A surface made of β-strands and acidic loops poses an awkward chemical problem. The strands offer backbone groups that need precisely placed partners, while the side chains mix carboxylates and lysines with small greasy patches. A binder has to cover the grease without leaving a charge stranded. That is the situation at this site on a phage tail tube protein from Sinomicrobium, and the binder here is an antibody Fv.

Target sequence: MSFLAKFEIDDISYNILEYDIRIEKGIDHNGKPATNAKGGEIRLVVETDMKDHFSDWVVSATQVKDGKLIFYKRDGMSRMKSVSFKKGYCIRYKEKFRAVGDEPMSTEITISAKEIHIGNTPYTKKWPMQM

Starting design: VH: QVQLQESGPGLVKPSETLSLTCTVSGFSHSSFAVSWIRQPPGKGLEWIGYIDYRGTSNFHSPLKSRVTISVDTSKNQFSLKLSSVTAADTAVYYCAKNHVYVSGGGILPLAAIYWGQGTLVTVSS VL: DIQMTQSPSSLSASVGDRVTITCRASENIGYELAWYQQKQGKAPKLLLYAAAILADGVPSRFSGSGSGTDYTLTISSLQPEDFATYFCQHYKKPPSTFGQGTKLEIK

Computed backbone of the complex, before any changes:
């Protein structure tokens, strides 16, 4: 493995086992890029002791959290990049357990956040106005 | 907000046991650890040890034989006991809530994020 | 146990100066190092963790660098409120230890 990665939330640091993020622009009916980006979801698989509160987060309609993902080169010389988010909802929660093998226990979550920074590049969603 | 408050006697006689309590409030969940740190007047910081919510602990090696750290998770209260004190144990004592690392069911304390205001304990006849 | 050595033990600087403080570990601690600021009569306050990550609410004039055994705290433009003592700490493995501190005096 070329990278070491940590997910920080609620003053807790978890090992990231898998990470992906997608940010893209849609295309209007004329084939031109839409003015607003779409996507902006963060999928994480983290090593956990199954005492985390991610399940409480996903079932809450109103709970938002801020968090950070930190990526390091495996040689320990320096950080490679960081990703941060603000006002994130947990929109998916998946637990996986294998009774055999050396794999750690893990939890998959998907986060939809109002604001995401990938390194120095900001991405902000427009949230619907409340009625 | 997370808040920590140290409490205990400010004066302890030599050879007796120093006993302090830290009450932690202002958080709604989860895995956590508390460290005890002391600072002799005019000197630097000395890490004493930590305990997590499960009762797992570790201590500064020179103090290990004299230190007990315990937790009452129902009250979010943490206790420090230091036996056989001398004048060298005079210090401001802090409790602090750590950022924690969770891996494979284990918890390790990282940086200390929230600190109590500290309490001076003087060891004197 | 891992020992942390800070230098200098004290320094004087003017408002607006760039200031650096160094911390050396007796063995490789990776990136598992924190920096704290302590004003007289107050509890320490976390400035940076993981060698270079700013704690919430810390001004961007504070930065950190390093890995392995050698680490640096930098204040890019010193402000009057930065007059304090600074400590590094490793948290690589218990027992944790602090550096001896660096007293930063204005002027």

Nothing here has been tested at the bench: every structure and every change in binding is a model's prediction. Numbering runs sequentially along each chain, not by an antibody scheme. Binder residues carry a VH or VL label, and unlabelled residues belong to the target.

In the starting design, CDR-H3 lies along target residues D11 to N15, with VH V100 and VH V102 making backbone hydrogen bonds. VL rests against E8, I70, Y72 and their neighbours. Each variant is compared with the parent, meaning the best design so far.

## VH H29S

Q: VH H29, in CDR-H1, rests against target D10. With H29S, is predicted binding tightened or loosened?

A: Seemingly neither. The serine only grazes D10 and I12, while across the interface VL Y31 picks up a hydrogen bond to the M77 backbone. The histidine's contact probably contributes little. The parent stays.

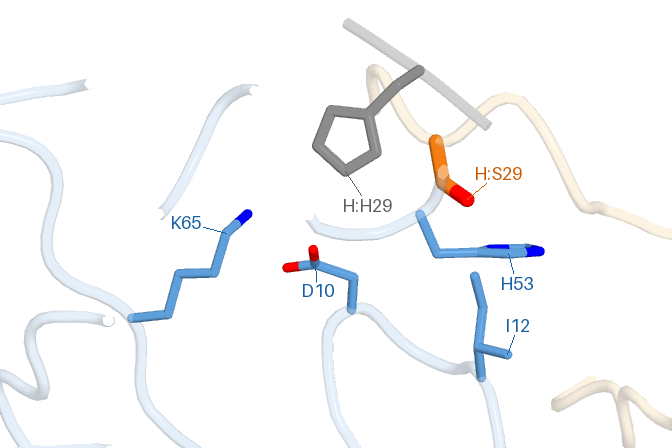
VH H29S near target D10 and I12, with the old side chain in gray, the new one in orange and target residues in blue. These views use one predicted model apiece and draw its polar contacts as dashes; the discussion ignores those that don't recur across predictions.

## VH S31L and R54D

Q: VH S31, in CDR-H1, just brushes I12 and D49, and VH R54, in CDR-H2, has no lasting contact with the target. Do S31L and R54D together raise predicted binding?

A: They do, and this variant becomes the parent. The leucine settles against I12 and H53, the aspartate forms a salt bridge with K51, and VH V102 gains contact with T48. Both edits make chemical sense: one covers a nonpolar patch, and the other reverses a positive charge near a lysine. Because they arrive together, neither can claim the gain alone.

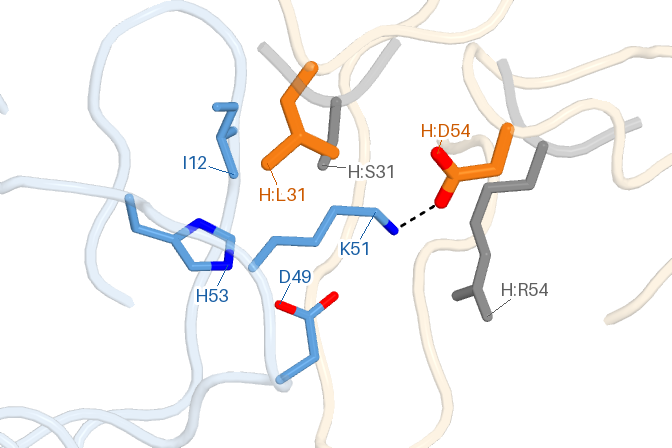
VH S31L and R54D with target I12, D49, K51 and H53.

## VH L31Y

Q: VH L31 now sits against I12 and H53. Does L31Y strengthen binding in the model?

A: No, computed binding stays about the same. Tyrosine keeps both contacts, reaches K51 and hydrogen-bonds to the D52 backbone. Leucine may already cover what matters, and a hydrogen bond that merely replaces one to water often earns little. Leucine stays.

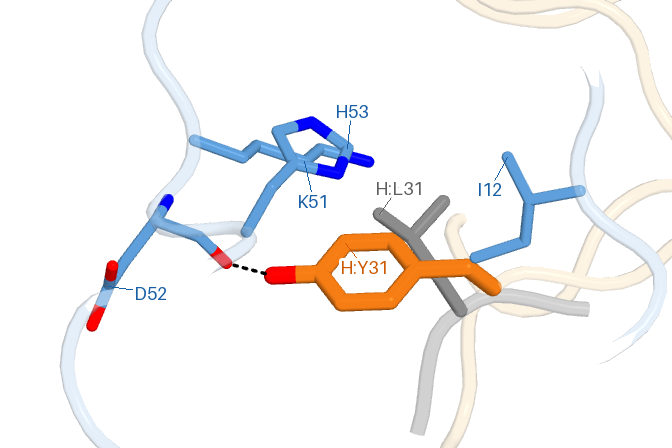
VH L31Y with target I12, K51, D52 and H53.

## VH Y101L

Q: VH Y101, in CDR-H3, lies against S13 and N15 and hydrogen-bonds to N15. With Y101L, is the modelled grip tighter or looser?

A: Tighter, by the look of it, so the edit is carried forward. Leucine gives up N15 and nestles against S13 and Y14, while VL S67 loses touch with M77. A compact hydrophobe may fit this stretch of strand better than a long aromatic, enough to outweigh the lost hydrogen bond.

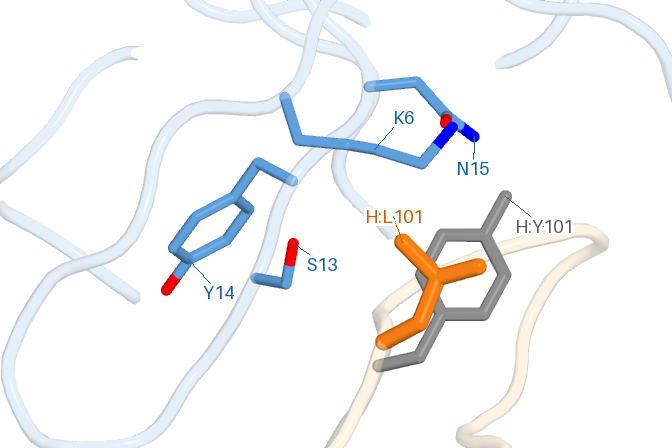
VH Y101L with target K6, S13, Y14 and N15.

## VH V102I

Q: VH V102, in CDR-H3, pairs its backbone with S13 and tucks its side chain against Y14, T48 and H53. Does V102I raise predicted binding?

A: It doesn't; predicted binding is flat. Isoleucine preserves all those contacts and adds I12 and D49. The pocket apparently has room for one more carbon but offers no reward for it. Valine stays.

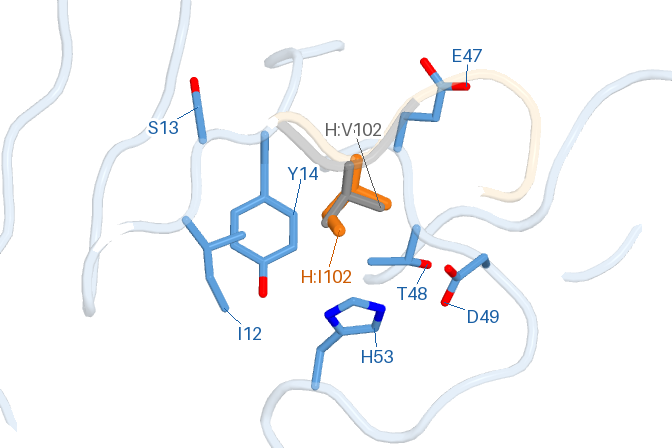
VH V102I among target I12, S13, Y14, T48, D49 and H53.

## VH G105D

Q: VH G105, further along CDR-H3, makes no steady contact with the target. Is G105D expected to strengthen binding?

A: No, expected binding hardly moves. The aspartate finds no partner either, although VL S67 regains M77. A charge that presumably stays in water has little to offer the interface, and the parent is kept.

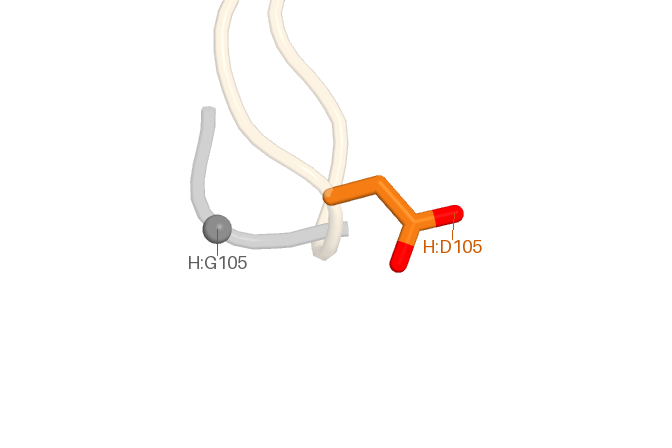
VH G105D, with the old binder overlaid on the new pose and no target residue near enough to draw.

## VH V100Q and V102H

Q: VH V100 makes backbone hydrogen bonds with D11 and S13 and leans on I12. VH V102 bonds to S13 and touches Y14, T48 and H53. With V100Q and V102H, is computed binding tightened or loosened?

A: Loosened by a wide margin, according to the model, and both edits are dropped. The backbone bonds survive, and glutamine still touches I12. The histidine keeps Y14 but trades T48 and H53 for I12 and K51, hydrogen-bonding to the K51 backbone, while VH H29 picks up H53. Two strand-friendly hydrophobes have become larger polar residues, which probably suits the site poorly, but the blame cannot be divided between them.

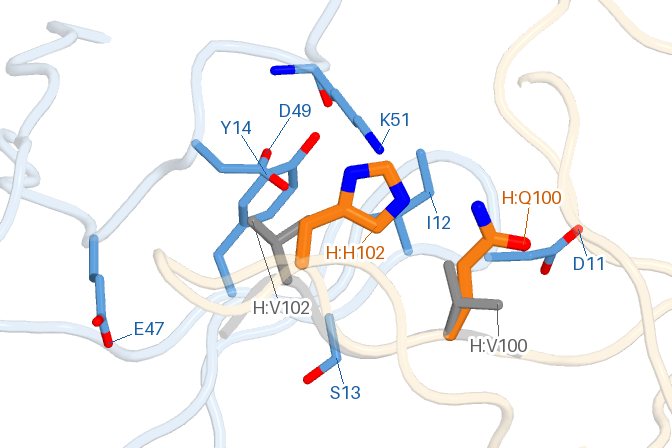
VH V100Q and V102H with target D11, I12, S13, Y14 and K51.

## VH H29R

Q: In the current parent, VH H29 hydrogen-bonds to the D10 backbone and touches I12. Does H29R raise binding in the prediction?

A: It doesn't; the prediction is level. Arginine exchanges those contacts for a salt bridge with D56. Histidine, serine and arginine all fare alike here, which suggests a tolerant position at the rim. Histidine stays.

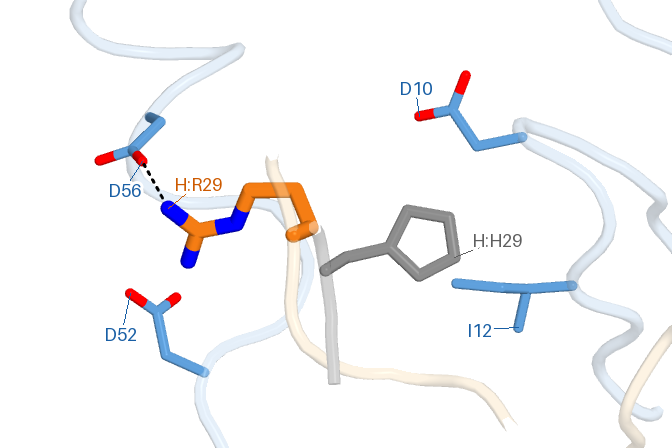
VH H29R with target D10, I12, D52 and D56.

## VH H99R

Q: VH H99, in CDR-H3, rests against E8, D11 and I12. Does H99R strengthen predicted binding?

A: Yes, predicted binding gets stronger, and this is the new parent. Arginine forms salt bridges with both E8 and D11, while VH I113 slips back from D11. Histidine is mostly neutral at physiological pH, so a full positive charge spanning two carboxylates is the likely source of the gain.

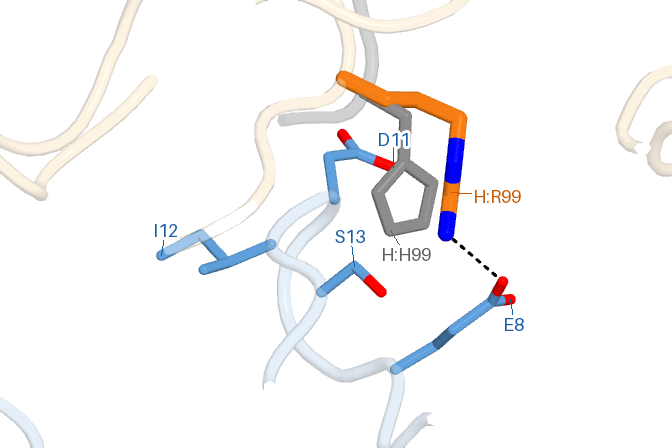
VH H99R with target E8, D11, I12 and S13.

## VH V102I beside R99

Q: With VH R99 in place, VH V102 still bonds to S13 and touches Y14, T48 and H53. Does V102I tighten or loosen modelled binding in this setting?

A: Neither, it seems. Isoleucine again keeps valine's contacts and adds I12 and D49, while VH Y114 loses a hydrogen bond to D11. The two side chains look interchangeable in both backgrounds, and valine is retained.

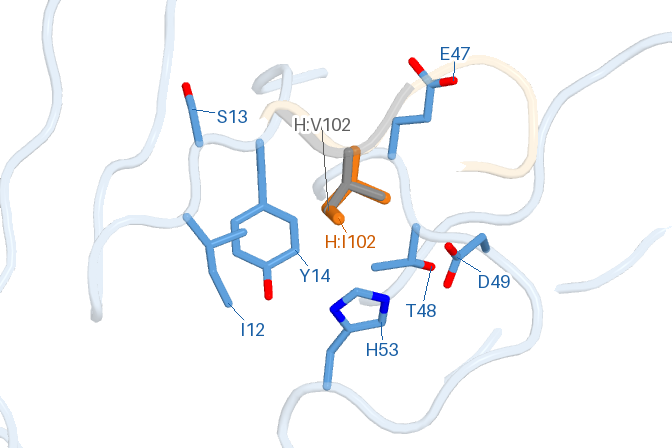
VH V102I with target I12, S13, Y14, T48, D49 and H53.

## VH Y53H

Q: VH Y53, in CDR-H2, lies against K51. Does Y53H raise computed binding?

A: It doesn't; computed binding holds steady. The smaller ring scarcely reaches K51, the Fv shifts on the target, and VL Y31 loses a hydrogen bond to K6. The contacts don't explain why these losses cost so little. The parent stays.

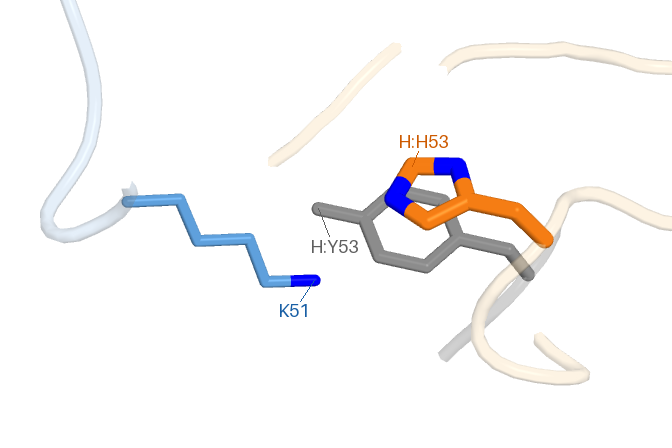
VH Y53H beside target K51.

## VH V102L and VL Y49S

Q: VH V102 bonds to S13 and sits against Y14, T48 and H53. VL Y49, a framework residue, touches E8 and hydrogen-bonds to it. Are V102L and Y49S predicted to strengthen binding?

A: No, predicted binding gets weaker, and the pair is discarded. Leucine keeps S13 and Y14 but swaps T48 and H53 for K51, and the serine has no steady contact. Elsewhere, VH R99 loses its D11 salt bridge, VH L31 leaves H53 and VH L101 leaves Y14. New contacts, including a hydrogen bond from VH S103 to N15, evidently don't compensate. Leucine's different branching, the missing tyrosine or both could be responsible.

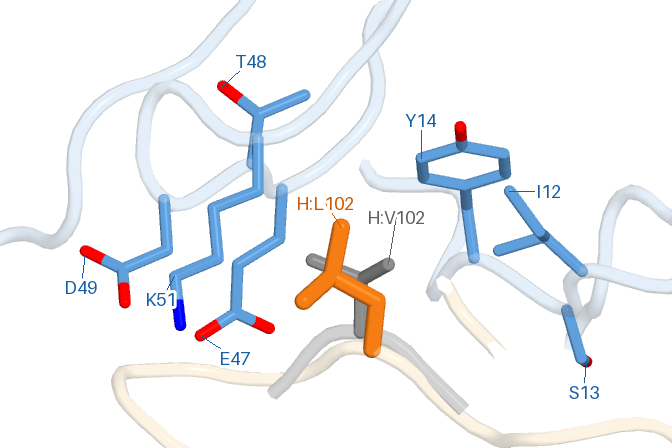
VH V102L with target S13, Y14, T48 and K51.

## VH I113L

Q: VH I113, near the end of CDR-H3, only skims D11. With I113L, is expected binding tightened or loosened?

A: Apparently neither. Leucine makes firmer contact with D11, and VL Y31 loses its hydrogen bond to K6. A hydrocarbon probably gains little by pressing on an aspartate. Isoleucine stays.

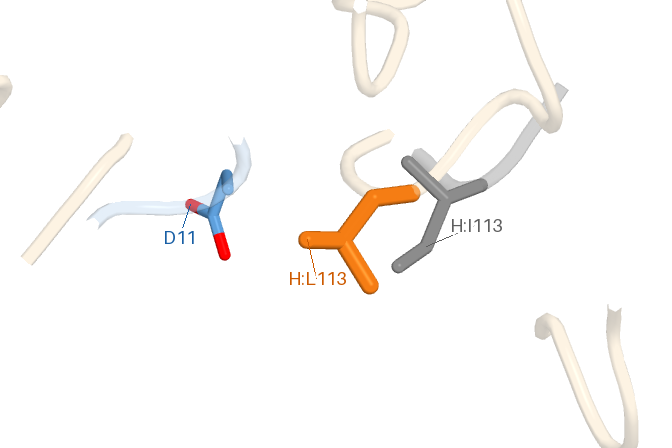
VH I113L beside target D11.

## VH V102T

Q: VH V102 has its backbone bond to S13 and its side chain against Y14, T48 and H53. Does V102T raise predicted binding?

A: It doesn't; it lowers predicted binding sharply, so valine stays. Threonine keeps the backbone bond but loses all three side-chain contacts. VH H29 gains H53, VH G105 makes a backbone hydrogen bond to D49, and VL Y31 loses its bond to K6.

Threonine is nearly valine's shape, with a hydroxyl in place of one methyl, so this lone edit suggests that the pocket needs a nonpolar occupant. Of the residues tried here, only valine and isoleucine hold both T48 and H53, and every variant that loses them fares worse.

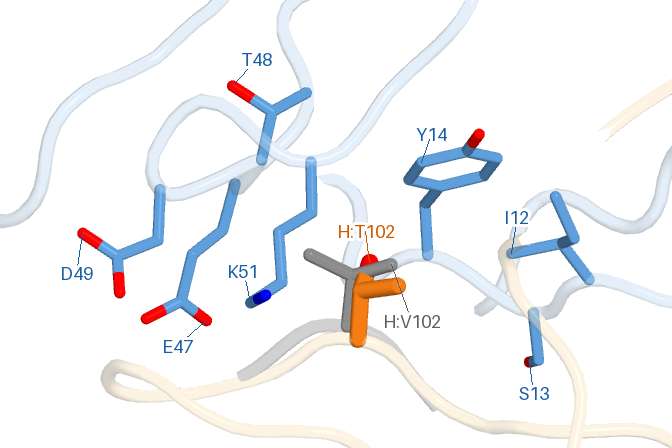
VH V102T with target S13, Y14, T48 and D49.

## The resulting design

The best design carries four edits, all in VH: S31L, R54D, H99R and Y101L. It is predicted to bind far better than the starting design, with moderate confidence in the modelled interface.

Final design: VH: QVQLQESGPGLVKPSETLSLTCTVSGFSHSLFAVSWIRQPPGKGLEWIGYIDYDGTSNFHSPLKSRVTISVDTSKNQFSLKLSSVTAADTAVYYCAKNRVLVSGGGILPLAAIYWGQGTLVTVSS VL: DIQMTQSPSSLSASVGDRVTITCRASENIGYELAWYQQKQGKAPKLLLYAAAILADGVPSRFSGSGSGTDYTLTISSLQPEDFATYFCQHYKKPPSTFGQGTKLEIK

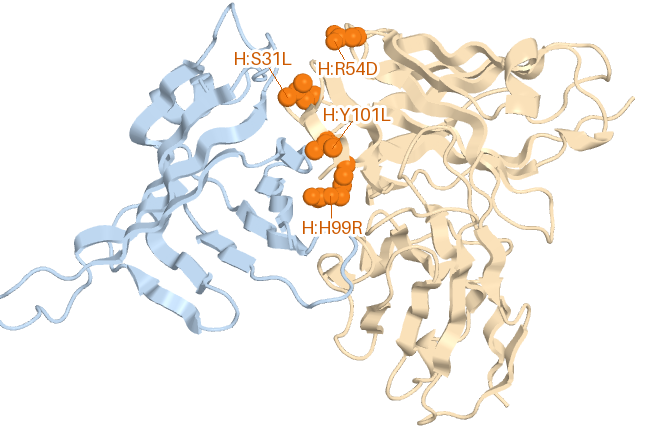
The whole final complex, with the target in pale blue, the binder in pale orange and side chains that differ from the start as orange spheres.

## What this target wants

The predictions favor a CDR-H3 that pairs backbone to backbone with D11 and S13 through VH V100 and VH V102. VH 102 needs a β-branched hydrophobe, valine or isoleucine, against Y14, T48 and H53. Leucine is preferred to tyrosine at VH 101, and arginine to histidine at VH 99, where it meets both E8 and D11.

Around that core, the predictions favor leucine or tyrosine at VH 31 over I12 and H53, along with aspartate at VH 54 facing K51, though those two positions were only improved as a pair. The edits tried at VH 29, 53, 105 and 113 make little difference, even when they add a contact.

The clearest thing to avoid is a polar side chain at VH 102, however well its shape matches. Leucine there, glutamine at VH 100 and serine at VL 49 also warrant caution, although each was seen only alongside another edit.